Mutational analysis of an antibody Fv designed against disulfide oxidoreductase

The target was disulfide oxidoreductase, or possibly one domain of it: MVKKIVKKGDLIGEVIKNFPESAIVMLSHGLNCVGCHANELETIEEGAAVHGLINEEIKQMINEINQIINKN

The starting Fv, numbered sequentially along each chain, was: VH: EVQLVQSGAEVKKPGASVKVSCKASGYNFLKYSMHWVRQAPGQGLEWIGGIRPRRGETFYRRKFQGRVTMTADTSTSTVYMELSSLRSEDTAVYYCARLNYLSFDRSSYWGQGTLVTVSS VL: DVQVTQSPSSLSASVGDRVTITCRSSQSIDESNPDNTLSWYLHKPGKAPQLLIYEITNLESGVPDRFSGSGSGTDFTLTISSLQPEDFATYYCQQEEDRIYTFGQGTKVEIK

Computed backbone of the complex, before any changes:
């Protein structure tokens, strides 16, 4: 099976398009308007910074996204 | 359908600057970063840096910091790399490339290359 | 910047041989950080480099399964289980760390 990998530099819109379950993780970390970020061609890192996440919190969110998208 | 078309070969003297262009087509220019890689005669690939066109954010290898400038023109979907204070060891074929930008879409596309020759 | 050293710089082999190429990074790769990783490329003269392996062990779509990647920390290996005529090329490992890319110097695989 091909491992799915999301990075902090990936576009929010493309991540949600390919892995809709990732939106729940983003919302749970305080990215309250993921649709707005998707339309703005923003990366996960950029969207997270707008909502005040520090680097450690971004890494944790990315790890949670990678866990949920690799569950069958 | 993705195409990266570079400007033509350049011959420069030591101490001059060169500006190479890379025109992108066949994809959304704002979604992907563009990278510059060079290959000197008989040598391997060397990454120089990259640019995210949306906001012009650049990342340069430390070796080139201070000598390289990358810019993007979103209206023409064109990236530029300017290398200053040229030396003979800068003689190489310079490539633009779309590399590993979206981790779940890892196709890579390379320009045809631009030979830059630095000679006295 | 990260430095990446490949070994050997060249090798001669016959069709059917098992080929092993190693790559050593000057910094340990934190596999829990997807922005810090290592990939393998194949490059033939006059052609664009071709991605073979991403994220250390994952085979890129369309790449034959005779190619495999392994390793951790600072030491990484590309293995070709049974060399084919189309596999004579130069191979590069490439490390990414927070959008900074570093290629190894390359390993040229030549026909014996």
């Amino acid at each position: 099976m091909v491992k799915k990998i999301v990075k902090k530099g990936d576009l929010i819109g493309e991540v949600i398009k390919n892995f809709p379950e990732s939106a729940i993780v983003m919302l749970s970390h305080g990215l309250n308007c993921v649709g707005c970020h998707a339309n703005e061609l923003e990366t996960i890192e950029e969207g997270a910074a707008v909502h005040g996440l520090i680097n450690e919190e971004i890494k944790q969110m990315i790890n949670e996204i990678n866990q949920i998208i690799n569950k069958n | 359908e993705v195409q990266l078309v570079q400007s033509g070969a350049e011959v420069k003297k030591p101490g001059a600057s060169v500006k190479v262009s890379c025109k992108a087509s066949g994809y959304n220019f704002l979604k992907y970063s563009m990278h510059w890689v060079r290959q000197a005669p008989g040598q391997g690939l060397e990454w120089i840096g990259g640019i995210r066109p949306r906001r012009g954010e650049t990342f340069y290898r430390r070796k080139f910091q201070g000598r390289v400038t990358m810019t993007a023109d979103t209206s023409t979907s064109t990236v530029y790399m300017e290398l200053s204070s040229l030396r003979s060891e800068d003689t190489a074929v310079y490539y633009c490339a779309r590399l590993n930008y979206l981790s779940f879409d890892r196709s890579s596309y390379w320009g045809q290359g631009t030979l830059v020759t630095v000679s006295s | 910047d990260v430095q990446v050293t490949q070994s050997p710089s060249s090798l001669s082999a016959s069709v059917g041989d098992r080929v092993t190429i190693t790559c050593r990074s000057s910094q340990s790769i934190d596999e829990s950080n997807p922005d810090n990783t290592l990939s393998w490329y194949l490059h033939k003269p006059g052609k664009a480099p071709q991605l073979l392996i991403y994220e250390i062990t994952n085979l890129e779509s369309g790449v034959p399964d005779r190619f495999s990647g392994s390793g951790s920390g600072t030491d990484f290996t590309l293995t070709i289980s049974s060399l084919q005529p189309e596999d004579f090329a130069t191979y590069y490992c490439q490390q990414e760390e927070d959008r900074i890319y570093t290629f190894g110097q390359g390993t040229k695989v030549e026909i014996k």

All structures and outcomes described here were computed predictions, and none was tested experimentally.

The first design, combining heavy-chain p.Ser103Ala and p.Phe104Val with light-chain p.Asp35Tyr, was predicted to bind far less favorably than the starting parent sequence. In CDR-H3, the serine had hydrogen-bonded to target Asp10 and the Ile5 backbone, and the phenylalanine had covered target Asp10, Glu14, Val15, Asn18 and Phe19. The CDR-L1 aspartate had lain against target Lys7 and Lys8. The variant could not be placed reliably, leaving the cause unresolved.

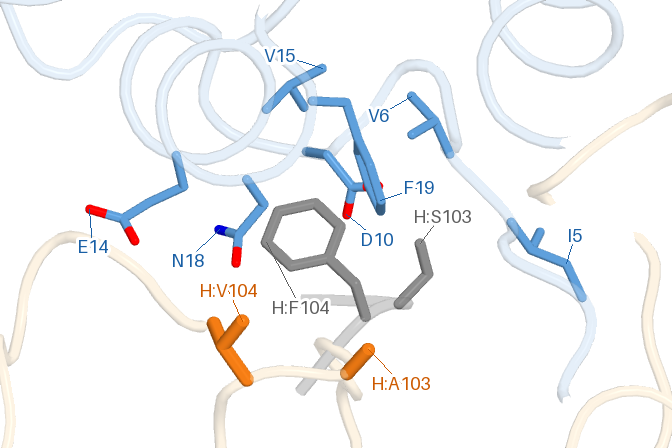
Heavy-chain p.Phe104Val and p.Ser103Ala laid onto the parent's pose, with old side chains gray, new ones orange, and target residues including Ile5, Asp10 and Phe19 blue. Each close-up shows one of several predicted models, with close polar atoms joined by dashes; the text counts only contacts that most of the models share.

Heavy-chain p.Ser103Ala with light-chain p.Glu31Pro and p.Arg99Tyr made the Fv superior to the parent sequence in predicted binding. The alanine exchanged hydrogen bonds for packing against target Ile5, Val6 and Phe19, a nonpolar patch that plausibly suited a methyl group. The CDR-L3 tyrosine replaced a salt bridge to target Glu45 with a hydrogen bond and packed against Lys8, Gly9 and Glu45. Light-chain position 31 made no stable contact. All three mutations were carried forward.

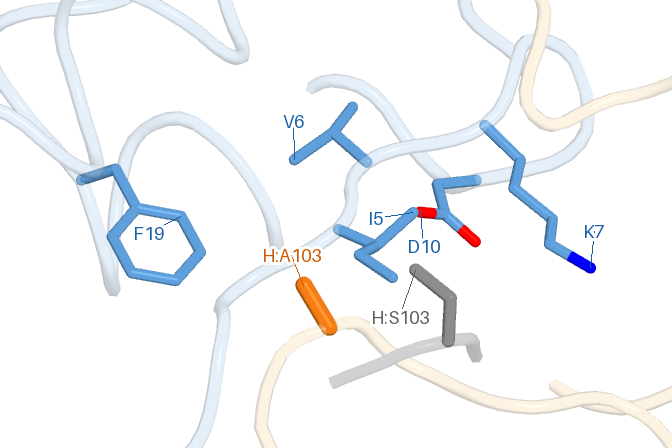
Heavy-chain p.Ser103Ala beside target Ile5, Val6, Asp10 and Phe19.

Heavy-chain p.Ala103Leu and light-chain p.Asp35Trp were evaluated next, giving a much looser predicted binder than the new parent sequence. No dependable pose emerged. Both mutations added bulk, and tryptophan displaced an aspartate that had contacted target Lys7 and hydrogen-bonded to the Lys8 backbone.

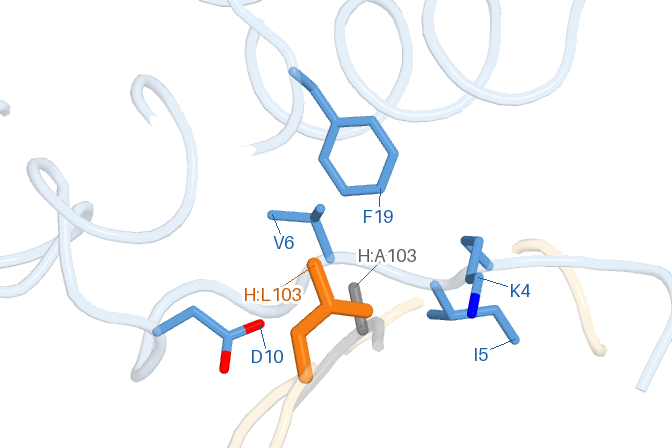
Heavy-chain p.Ala103Leu near target Ile5, Val6 and Phe19.

The heavy-chain p.Lys31Leu and p.Phe104Val variant was computed to bind about as favorably as the parent sequence, which was retained. The CDR-H1 leucine still packed against target Leu11 and Glu14 but lacked the Glu14 salt bridge. The valine only grazed target Phe19, whereas phenylalanine had covered Glu14, Asn18 and Phe19. The contacts did not explain this tolerance.

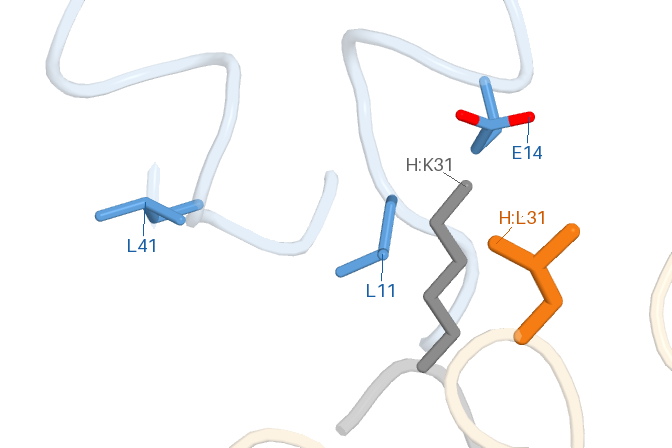
Heavy-chain p.Lys31Leu with target Leu11, Glu14 and Leu41.

In predicted binding, heavy-chain p.Arg55Leu and light-chain p.Thr37Val left the Fv roughly on par with the parent sequence and were not adopted. The CDR-H2 leucine lost a salt bridge to target Glu46, while the valine, like threonine, only brushed target Lys7. A new salt bridge from heavy-chain Arg52 to target Glu45 may have compensated.

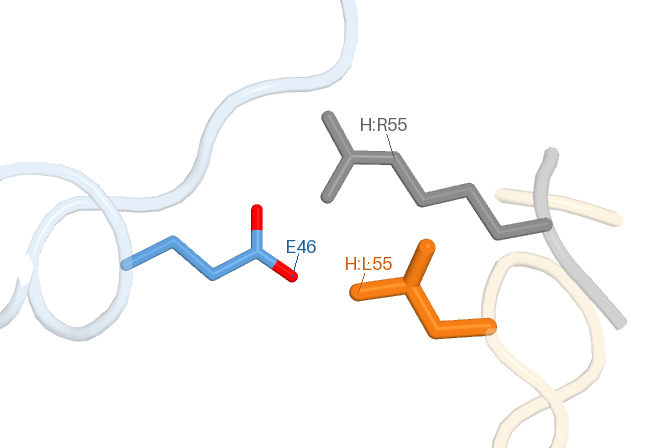
Heavy-chain p.Arg55Leu beside target Glu46.

Evaluation of heavy-chain p.Phe104Val with light-chain p.Asn33Asp and p.Asp35Tyr gave a looser predicted binder than the parent sequence. The valine reached target Glu14 and Asn18 but not Phe19. Light-chain residue 33 traded packing against target Lys59 for a backbone hydrogen bond to Lys4. The tyrosine lay against target Lys8 and Lys59 without the aspartate's hydrogen bond or charge, perhaps a poor exchange among lysines.

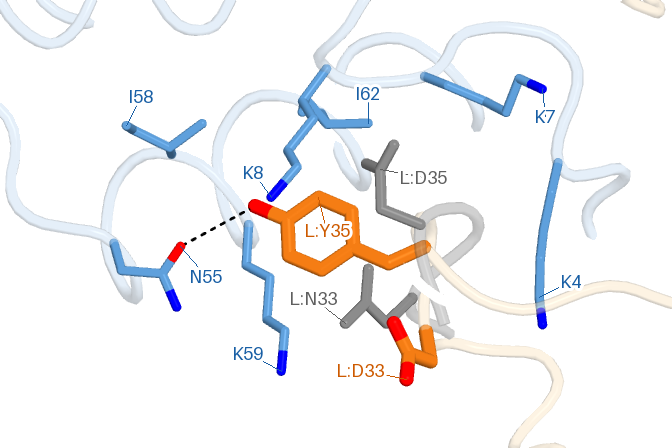
Light-chain p.Asp35Tyr and p.Asn33Asp among target Lys4, Lys7, Lys8 and Lys59.

A design joining heavy-chain p.Ser108Ala to light-chain p.Asn33Asp and p.Asp35Tyr was predicted to bind less favorably than the parent sequence. Its placement was uncertain. Because the serine had made no stable contact, the repeated light-chain pair seemed the likelier cause.

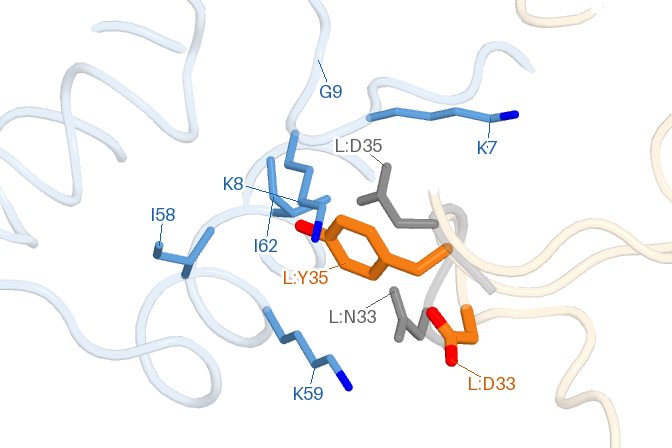
Light-chain p.Asp35Tyr and p.Asn33Asp near target Lys7, Lys8, Lys59 and Ile62.

Heavy-chain p.Lys31Tyr, p.Ala103Leu and p.Arg106Glu put predicted binding about level with that of the parent sequence, which stayed in place. The tyrosine replaced the salt bridge to target Glu14 with a hydrogen bond, and the glutamate packed against target Val2. The leucine fitted against target Val15 and Phe19, suggesting that light-chain Trp35 had been the greater liability in their earlier pairing.

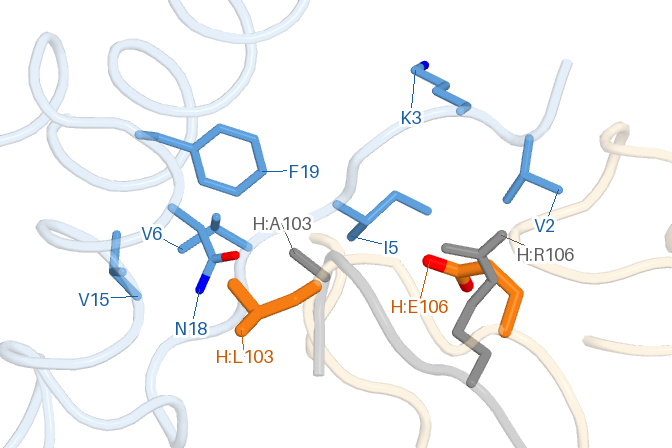
Heavy-chain p.Ala103Leu and p.Arg106Glu with target Val2, Ile5, Val15 and Phe19.

The next design carried heavy-chain p.Arg52Gly and light-chain p.Ser32Asn, and was predicted to bind much more loosely than the parent sequence. The arginine had only skimmed target Gly9, Thr43, Glu45 and Glu46, and the serine target Lys59 and Asn63. These marginal contacts did not explain the decline, and no reliable pose was obtained. Lost charge or greater loop flexibility might have contributed.

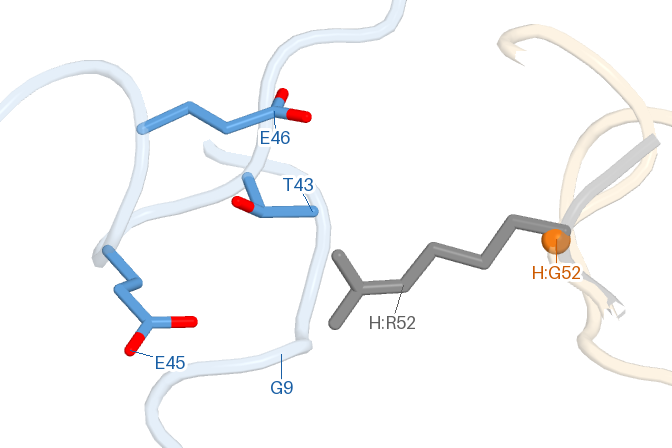
Heavy-chain p.Arg52Gly laid onto the parent's pose, near target Gly9, Thr43, Glu45 and Glu46.

Heavy-chain p.Arg52His and p.Arg54Val with light-chain p.Tyr99Met gave less favorable modelled binding than the parent sequence. Heavy-chain Arg54 had held target Leu41 and formed a salt bridge with Glu46, while the tyrosine had hydrogen-bonded to target Glu45. The new contacts were uncertain, but the replacements probably complemented this acidic surface less well.

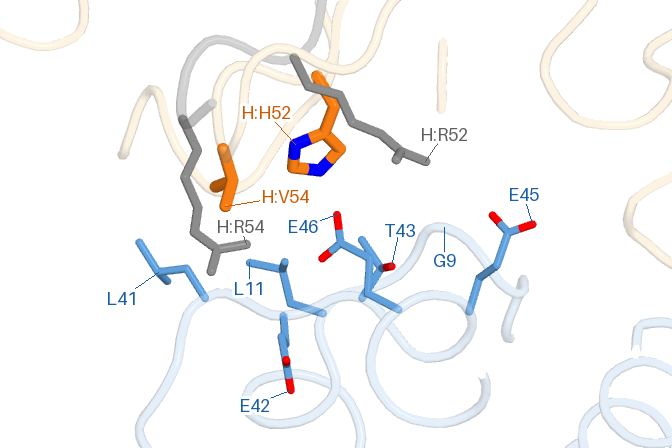
Heavy-chain p.Arg54Val and p.Arg52His facing target Leu41, Glu45 and Glu46.

Heavy-chain p.Phe104Ala with light-chain p.Asp35Trp and p.Tyr54Val made the Fv far inferior to the parent sequence in predicted binding. The framework tyrosine had packed against target Ile5 and hydrogen-bonded to the Lys3 backbone. Without a trustworthy pose, its loss could not be separated from the removal of the phenylalanine ring or the aspartate's charge.

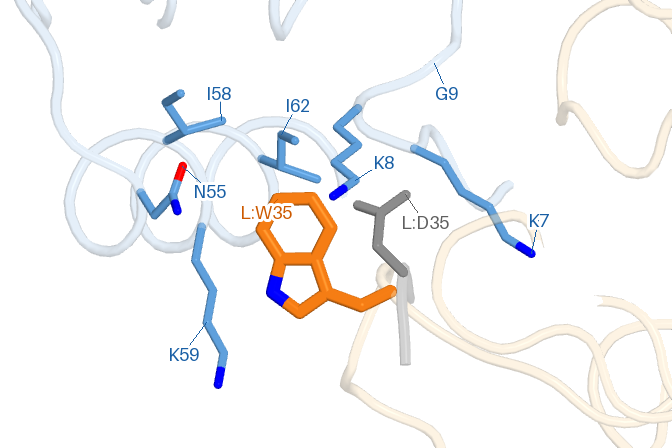
Light-chain p.Asp35Trp near target Lys7, Lys8 and Lys59.

Heavy-chain p.Arg55Asn and light-chain p.Asn36Thr were then evaluated, giving a tighter predicted binder than the parent sequence. Heavy-chain Asn55 held target Glu46 through a hydrogen bond instead of a salt bridge. Light-chain position 36 had no stable contact in either form. The benefit may have been indirect, since heavy-chain Ala103 gained a backbone hydrogen bond with target Ile5 and heavy-chain Tyr101 met target Lys7. Both mutations were kept.

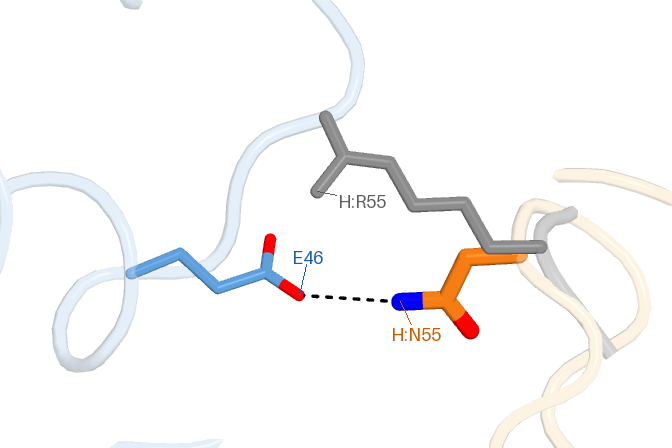
Heavy-chain p.Arg55Asn beside target Glu46.

The heavy-chain p.Glu57Arg, p.Leu102Ser and p.Phe104Val variant was predicted to bind more favorably than the parent sequence and replaced it. The arginine removed a like charge near target Glu46 and formed a salt bridge with Glu45. The serine contacted target Lys7 and hydrogen-bonded to Asp10, where leucine had only packed. The valine covered target Asp10, Glu14, Val15, Asn18 and Phe19. Because earlier designs with this valine had not improved, better charge and polarity matching seemed the likelier explanation.

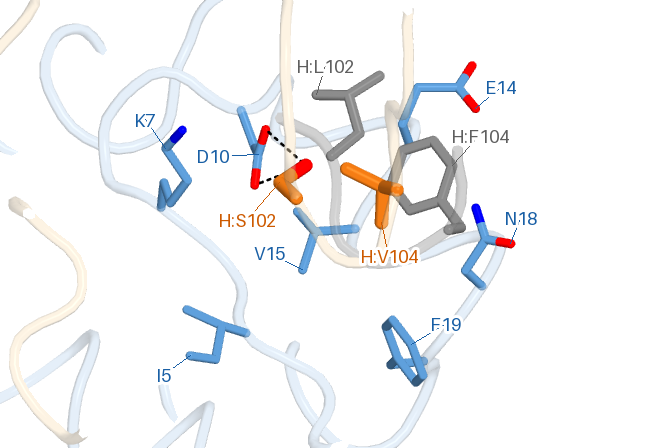
Heavy-chain p.Phe104Val and p.Leu102Ser with target Lys7, Asp10, Val15 and Phe19.

Heavy-chain p.Val104Asn and light-chain p.Tyr99His made predicted binding far inferior to that of the updated parent sequence. The asparagine hydrogen-bonded to target Asn18 but gave up the valine's other packing, whereas the histidine preserved the hydrogen bond to target Glu45. An amide probably suited target Val15 and Phe19 poorly, and heavy-chain Ser102 also lost its contacts.

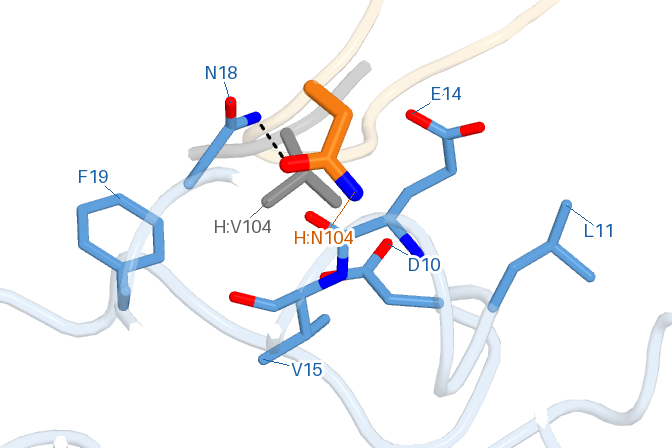
Heavy-chain p.Val104Asn near target Val15, Asn18 and Phe19.

Evaluation of heavy-chain p.Tyr101His, p.Ser102Phe and p.Ala103Ser yielded a looser predicted binder than the parent sequence. The histidine lost a backbone hydrogen bond to target Lys7, and the phenylalanine lay against target Asp10 and Glu14 without hydrogen bonding. Heavy-chain Ser103 gained a backbone hydrogen bond to target Asp10 but left Phe19. Polarity thus appeared mismatched at heavy-chain positions 102 and 103.

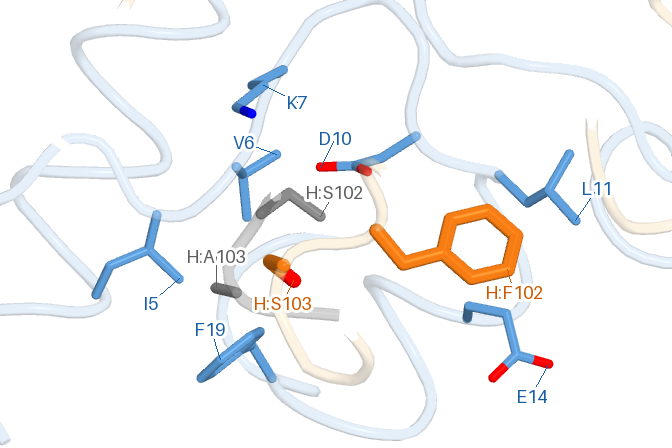
Heavy-chain p.Ala103Ser and p.Ser102Phe with target Ile5, Asp10, Glu14 and Phe19.

The variant combining heavy-chain p.Ser102Arg with light-chain p.Pro34Leu and p.Asp35Asn was computed to bind far less favorably than the parent sequence. The arginine formed a salt bridge with target Asp10, and the leucine added contacts with target Lys8 and Lys59. However, the asparagine lost the salt bridges to both lysines, which may have outweighed those gains.

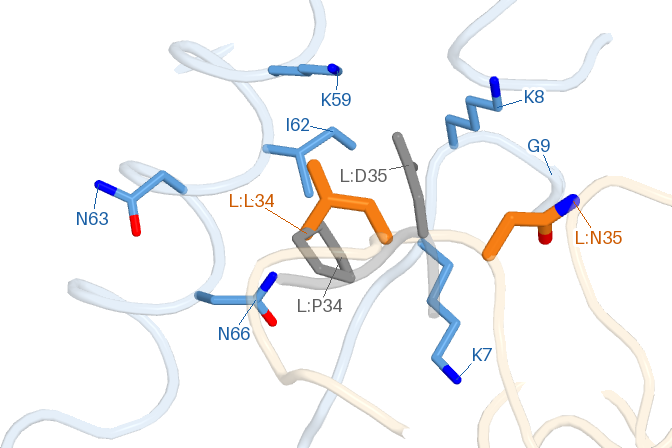
Light-chain p.Pro34Leu and p.Asp35Asn near target Lys8, Lys59 and Ile62.

Heavy-chain p.Arg57Tyr with light-chain p.Tyr54Val and p.Asp98Gln left the Fv far inferior to the parent sequence in computed binding. Heavy-chain Tyr57 lost the salt bridge to target Glu45, the glutamine reduced another with target Lys8 to a hydrogen bond, and the valine lost a marginal contact with target Val2. Removing complementary charges was a plausible cause.

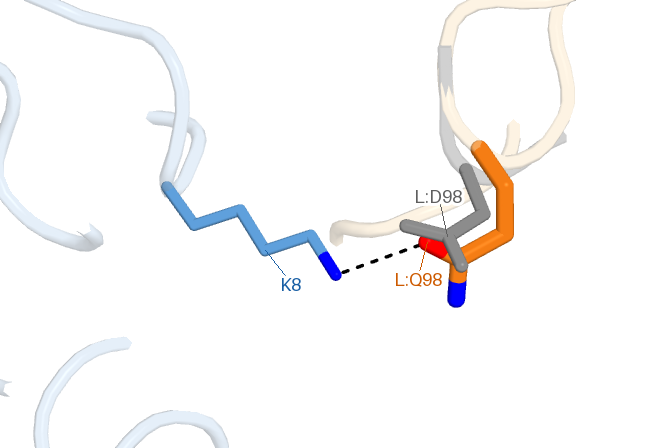
Light-chain p.Asp98Gln beside target Lys8.

The best design carried heavy-chain p.Arg55Asn, p.Glu57Arg, p.Leu102Ser, p.Ser103Ala and p.Phe104Val with light-chain p.Glu31Pro, p.Asn36Thr and p.Arg99Tyr. It was predicted to bind far better than the starting Fv, with moderate confidence in its interface.

Its sequence was: VH: EVQLVQSGAEVKKPGASVKVSCKASGYNFLKYSMHWVRQAPGQGLEWIGGIRPRNGRTFYRRKFQGRVTMTADTSTSTVYMELSSLRSEDTAVYYCARLNYSAVDRSSYWGQGTLVTVSS VL: DVQVTQSPSSLSASVGDRVTITCRSSQSIDPSNPDTTLSWYLHKPGKAPQLLIYEITNLESGVPDRFSGSGSGTDFTLTISSLQPEDFATYYCQQEEDYIYTFGQGTKVEIK

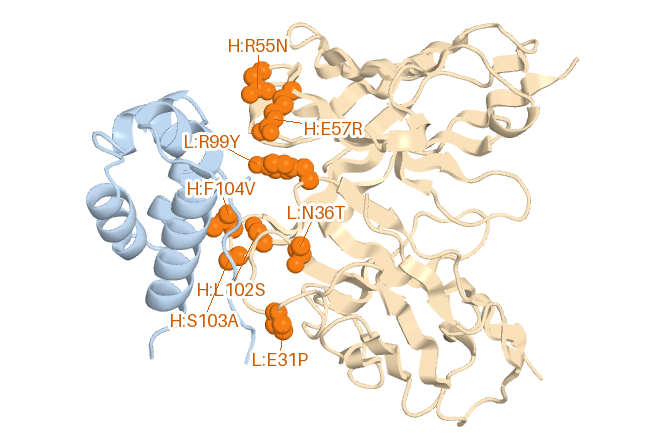
The final complex, with the target pale blue, the binder pale orange and mutated side chains as orange spheres.

Although mutations were never tested singly, the predictions favored matching three target surfaces. Around target Ile5, Asp10 and Phe19, they favored a small hydrogen-bonding residue at heavy-chain 102, followed by nonpolar residues at 103 and 104. Near target Glu45 and Glu46, they favored heavy-chain arginines at 52, 54 and 57, with neutral hydrogen-bond donors at heavy-chain 55 and light-chain 99. Opposite target Lys7, Lys8 and Lys59, the preferred design kept acidic light-chain residues at 35, 96 and 98. The predictions disfavored every design that replaced light-chain Asp35 or Tyr54, removed any of those heavy-chain arginines, or put alanine or asparagine at heavy-chain 104.